User: An arginine at the very start of the target chain marks one end of this site, on the Rep endonuclease domain of the replication-associated protein from Bean golden yellow mosaic virus, a CRESS-DNA virus.

Target: RVQSKNYFLTYPRCTIPKEEALSQLQKIHTTTNKKFIKVCEERHDNGEPHLHALIQFEGKFICTNKRLFDLVSTTRSAHFHPNIQGAKSSSDVKEYIDKDGVTIEWGQF

Starting minibinder, 66 residues: SEEEEEERELEEDIRETIRHYREKVAQLRRDPGDEEAFQQIIAAIITLRDVTRELIEARRRRRRNQ

Modelled complex:
């Protein structure tokens, strides 16, 4: 169980485009309202694609389902299960939000 | 102790989930067509079940360790 206002999600070897990932994350029903989502496309040092996401809720969200943030490819042949971390410091959140690169956002921080 | 803190955190999470449930029920009463509020109520019920189960198990573990 994780309980936090801010969630960091890391999807290793995930090829889902940031726009599709954002759309899927927005559609997840959560007890606490979502306030802000940022998705970043990145590459590992070995060239493998990764996705990272920050989801901010309007208040503390209690996550009891480890599969809640899974992304699904349009073919339904691939599921991408993230590493889920609750953010522990506001400085880590601000550093993530200030990231440049191949990114997309929804909502207001 | 860590066990006592875990139980307090679980109890707090239950109270907060009940608060969210009540807020969304009130929201749905004002707008019966609000599908998102309905789904948030369902999510709150599932969370409450899961956190309550964890609390019961945490209390059983602490009694065994006394």
């Amino acid at each position: 169980r994780v309980q936090s206002k801010n969630y960091f999600l890391t999807y290793p070897r995930c090829t889902i485009p940031k726009e599709e990932a954002l759309s899927q994350l927005q559609k997840i029903h959560t007890t606490t309202n979502k306030k802000f989502i940022k998705v970043c496309e990145e590459r590992h040092d070995n060239g493998e694609p990764h996705l990272h996401a920050l989801i901010q809720f309007e208040g503390k969200f209690i996550c009891t389902n480890k599969r809640l943030f899974d992304l699904v490819s349009t073919t339904r042949s691939a599921h991408f299960h993230p590493n889920i971390q609750g953010a522990k410091s506001s400085s880590d959140v601000k550093e993530y939000i200030d990231k440049d690169g191949v990114t997309i956002e929804w909502g207001q921080f | 102790s860590e066990e006592e803190e875990e139980e307090r955190e679980l109890e707090e999470d239950i109270r907060e989930t009940i608060r969210h449930y009540r807020e969304k029920v009130a929201q749905l009463r004002r707008d019966p067509g609000d599908e998102e509020a309905f789904q948030q109520i369902i999510a709150a019920i599932i969370t409450l079940r899961d956190v309550t189960r964890e609390l019961i198990e945490a209390r059983r573990r602490r009694r065994r360790n006394q």

How do they meet?

Reply: All structures and effects described here are predictions, with no experimental test behind them. On binder helix 1, L10 rests against target R1, while D13 forms salt bridges with target R1 and K60 and touches I62. Binder H20 and K24 hydrogen-bond to target T32 and N33, respectively. On helix 2, Q39 meets target H29, Q40 bonds to target N33 and the T30 backbone, T47 lies against target I62, D50 bonds to target T64, and E54 pairs with target R1.

User: What does E9→W do in the binder?

Reply: It is predicted to bind far worse, so the start remains the current lead. E9, on helix 1, only grazes target R1 and Q3, yet with tryptophan no reliable pose emerges. Losing negative charge near the arginine may matter.

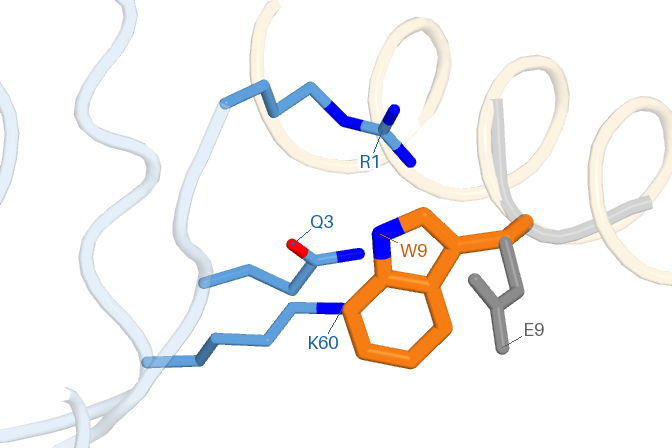
E9→W overlaid on the earlier pose, with the old side chain gray, the new one orange, and target R1, Q3 and K60 blue. Throughout, dashed lines are the polar contacts of just the one model drawn; the text counts only contacts that most of the models share.

User: And H20→Q?

Reply: Predicted affinity increases, and this variant becomes the current lead. The helix 1 histidine touches and hydrogen-bonds to target T32, whereas glutamine bonds to both T31 and T32. Its flexible amide may suit this threonine-rich loop better. Binder D13 also gains a hydrogen bond to target Q3.

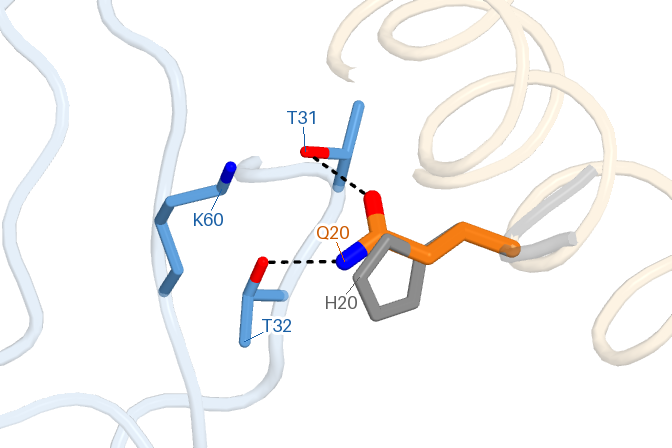
H20→Q beside target T31, T32 and K60.

User: What about adding L28→F?

Reply: It comes out ahead in the prediction and is carried forward with Q20. Neither side chain at this helix 1 position makes steady contact with the target, and Q20 loses its bond to target T32, so the contacts do not explain the gain.

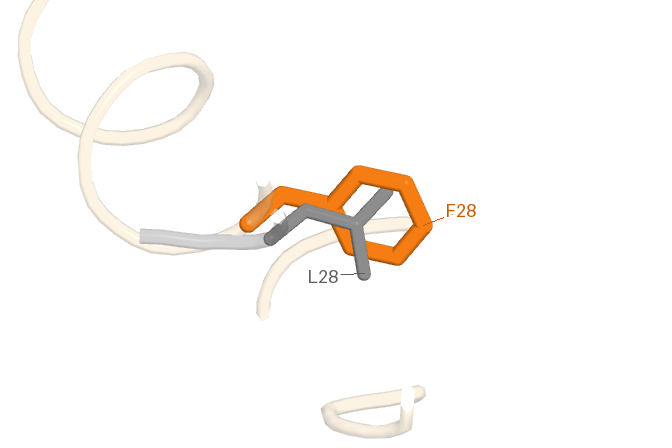
L28→F, with no target residue near enough to draw.

User: How does E9→L fare?

Reply: The modelled interaction gets much weaker. In the current lead, E9 forms a salt bridge with target R1. Leucine has no charge to offer, which may be why this variant cannot be placed with confidence.

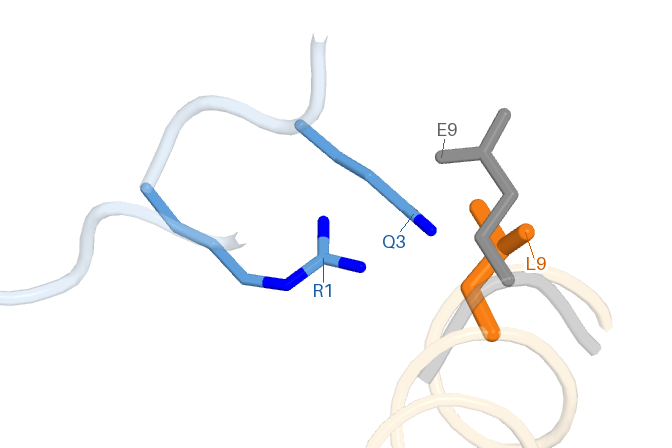
E9→L near target R1 and Q3.

User: What happens with D13→E?

Reply: Predicted affinity decreases sharply. D13 engages target R1, Q3, K60 and I62 together, while the glutamate variant has no dependable pose. The charge is unchanged, suggesting that an extra methylene carries the carboxylate out of position.

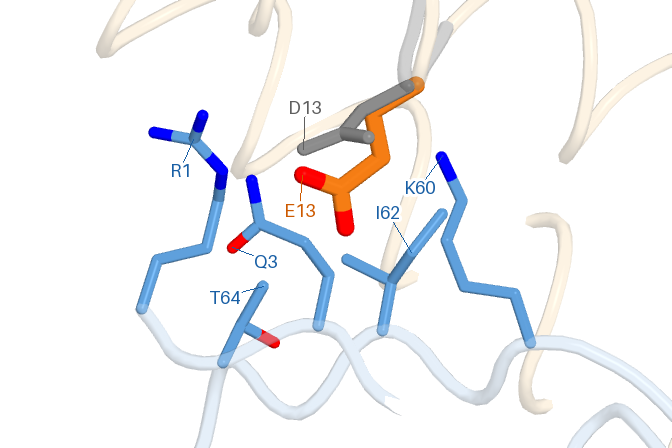
D13→E overlaid on the earlier pose, with target R1, Q3, K60, I62 and T64.

User: And E54→F, on helix 2?

Reply: This variant falls far behind in the prediction. E54 lies against target R1 and pairs with its charge. With phenylalanine the binding mode is uncertain, probably because a ring cannot replace that salt bridge.

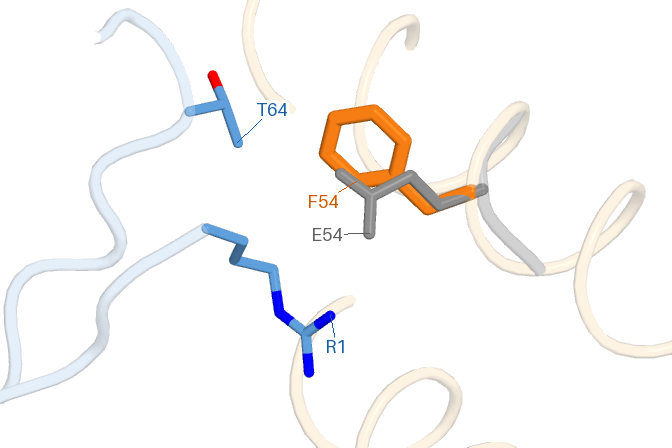
E54→F overlaid on the earlier pose, with target R1 and T64.

User: What if Q20→F and D50→G come together?

Reply: The pair is predicted to bind much worse. Q20 hydrogen-bonds to target T31 and the K60 backbone, and D50 to target T64. Neither replacement can make those side-chain bonds, glycine may loosen helix 2, and no convincing pose remains. Either substitution could be responsible.

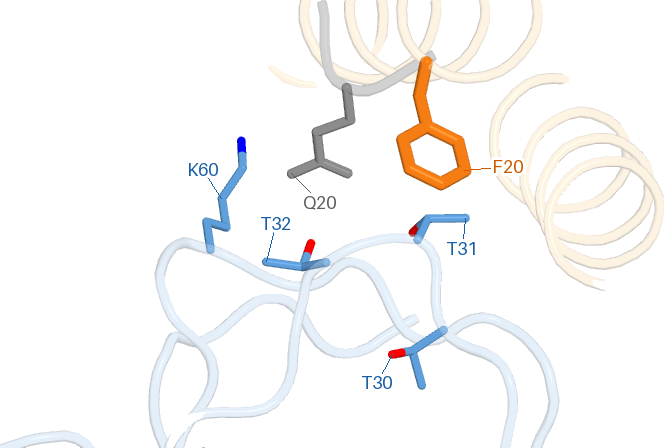
Q20→F among target T30, T31, T32 and K60.

User: How about A43→Q?

Reply: The modelled interaction gets weaker. A43, on helix 2, just brushes target H29, T30 and T31. Glutamine settles against H29, and binder Q20 regains its bond to target T32, so the contacts offer no clear reason. A longer side chain may be awkward beside this loop.

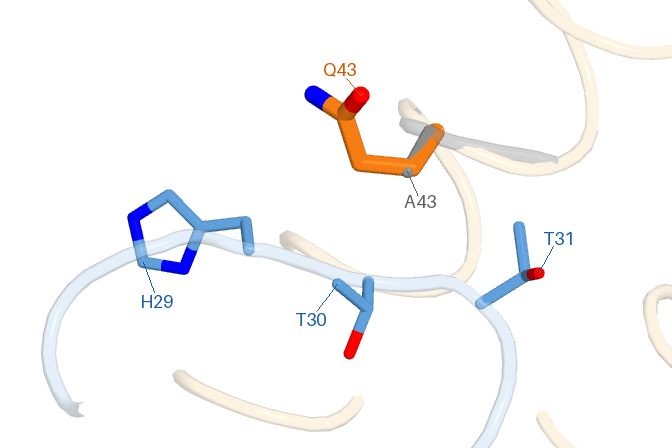
A43→Q beside target H29, T30 and T31.

User: What do L10→I and E54→S do together?

Reply: Predicted affinity drops steeply. Both original residues touch target R1, but the binder now shifts, putting I10 against target D92 and S54 against target Y96. Losing the hold on R1 plausibly allows the move, though the two effects cannot be separated.

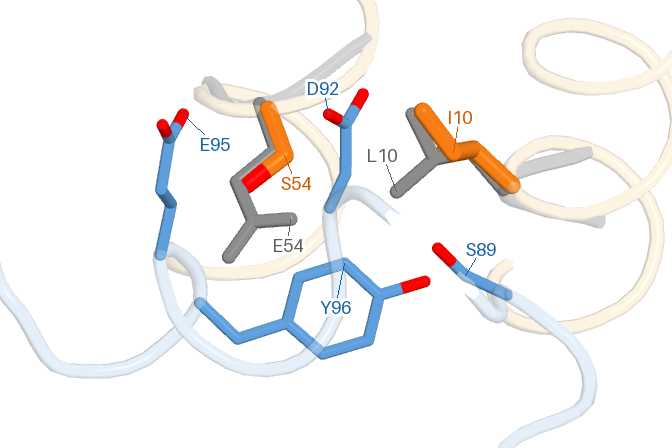
E54→S and L10→I, with the old binder overlaid on the variant's pose, near target S89, D92, E95 and Y96.

User: And E9→W with T47→I?

Reply: This comes out far behind in the prediction. In the current lead, E9 pairs with target R1 and T47 touches target I62; the variant has no trustworthy placement. E9→W alone is already very costly in the starting design, so this says little about isoleucine at 47.

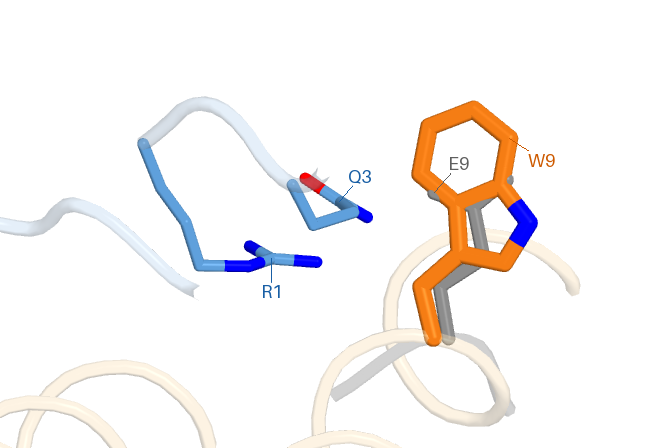
E9→W overlaid on the earlier pose, with target R1 and Q3.

User: What about Q39→S with A43→H?

Reply: The modelled interaction weakens greatly. S39 keeps the contact with target H29 and adds a hydrogen bond, and H43 presses on H29 where alanine only skims it. However, binder E36 loses its own bond to H29. Rearranging helix 2's contacts around this histidine may cost more than it adds.

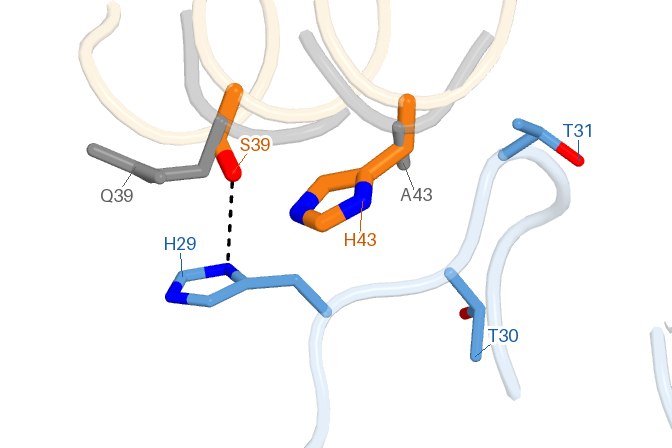
A43→H and Q39→S near target H29, T30 and T31.

User: How does L10→W compare?

Reply: It is predicted to bind far worse. Tryptophan lies against target R1 as leucine does, but the salt bridges from D13 to target K60 and from E54 to target R1 disappear. The bulky ring seems to disturb the neighbouring charge pairs.

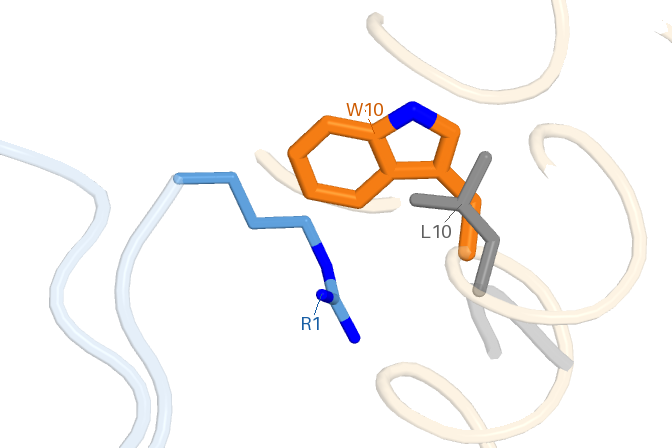
L10→W beside target R1.

User: And D50→Q?

Reply: Predicted affinity decreases greatly. Glutamine still touches target T64 but loses the hydrogen bond that aspartate makes. The short carboxylate probably has the reach and orientation this bond needs, and its charge may help too.

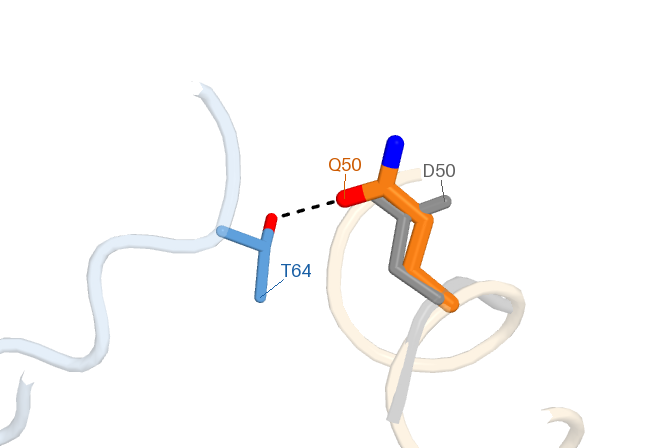
D50→Q beside target T64.

User: What comes of T17→V with Q27→E?

Reply: The modelled interaction gets stronger, and both helix 1 substitutions join the current lead. T17 hardly reaches target I62, whereas valine packs against it, and binder Q20 now also rests on target T31. Swapping a hydroxyl for a methyl plausibly suits the nonpolar isoleucine. Position 27 has no lasting target contact before or after, but its contribution cannot be excluded.

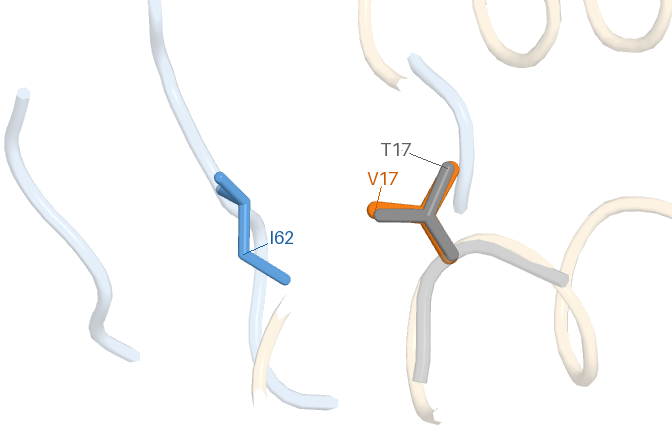
T17→V beside target I62.

User: What does E54→R do?

Reply: The variant is predicted to bind much worse. The salt bridge to target R1 is gone and the binder moves, with R54 pairing with target D92, bonding to the S89 backbone and touching V93 and Y96. Repulsion from R1 may contribute, but neutral replacements also fare badly, pointing to loss of the acid.

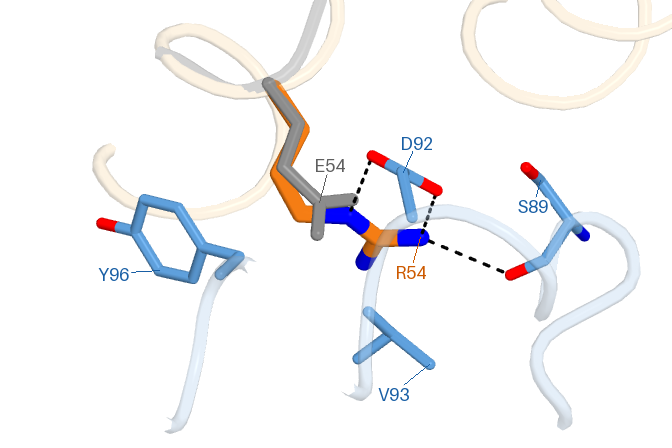
E54→R, with the old binder overlaid on the variant's pose, near target S89, D92, V93 and Y96.

User: And E16→Y with V17→F?

Reply: They land far behind in the prediction. On helix 1, E16 lies against target K60 and I62, and V17 against I62. With both aromatics there is no reliable pose. Crowding is a plausible cause, though neither ring can be singled out.

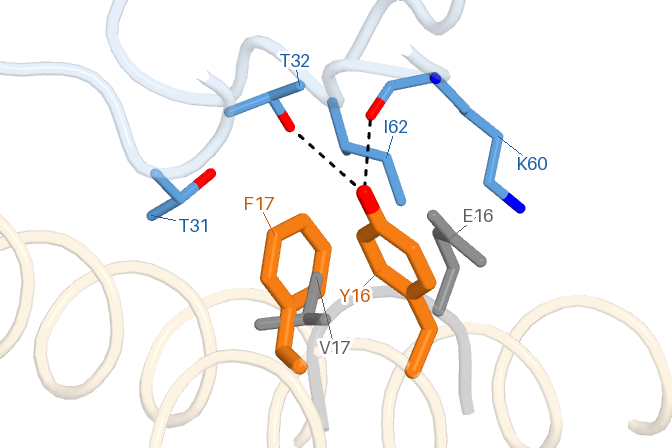
E16→Y and V17→F near target T31, T32, K60 and I62.

User: How about E9→I with E54→L?

Reply: Predicted affinity falls sharply. E9 only grazes target R1 in the current lead, while E54 forms a salt bridge with it. Making both nonpolar leaves the placement uncertain, consistent with the arginine favouring acidic neighbours.

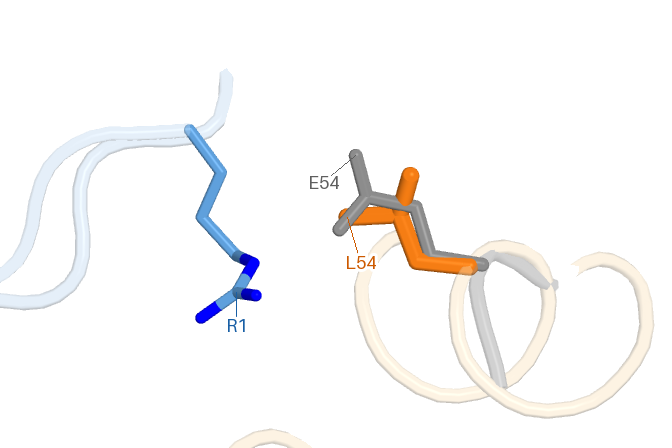
E54→L overlaid on the earlier pose, with target R1.

User: What happens with E16→D?

Reply: It is predicted to bind worse, so E16 stays. Aspartate forms a salt bridge with target K60, and binder E9 gains one with target R1, but glutamate's packing against target K60 and I62 is lost. That packing appears to be worth more than the added charge pairs.

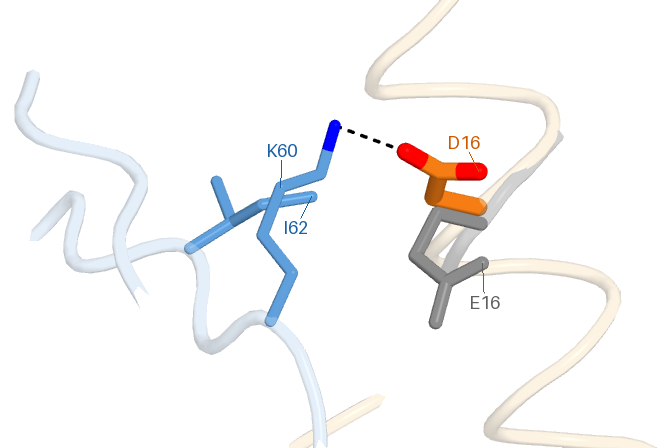
E16→D beside target K60 and I62.

User: Which design is best overall, and what does this target want?

Reply: The best carries T17→V, H20→Q, Q27→E and L28→F. It is predicted to bind far better than the start, with a confidently modelled interface.

Final design: SEEEEEERELEEDIREVIRQYREKVAEFRRDPGDEEAFQQIIAAIITLRDVTRELIEARRRRRRNQ

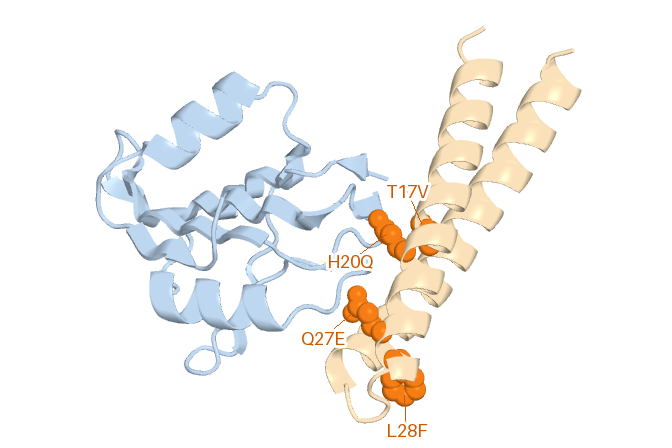
The final complex, with the target pale blue, the binder pale orange and the substituted side chains as orange spheres.

The predictions favour acidic side chains around target R1: a short aspartate at binder position 13, which also reaches target Q3 and K60, and glutamates at 9 and 54, with leucine at 10 for packing. Around target I62, they favour modestly sized side chains, V17 and T47, together with the full length of E16, although the valine's benefit is seen only alongside E27.

The target loop from H29 to N33 is met by polar partners, with glutamine preferred over histidine at binder position 20 and further contacts from K24, E36, Q39 and Q40. Alanine is favoured at 43, and aspartate at 50 supplies the hydrogen bond to target T64. Binder F28 helps for reasons the contacts do not reveal.

The predictions argue against removing the acids near target R1, putting bulky rings beside R1 or probably I62, and changing side-chain length at binder positions 13, 16 or 50. A new contact can accompany weaker predicted binding, so it needs weighing against whatever it displaces.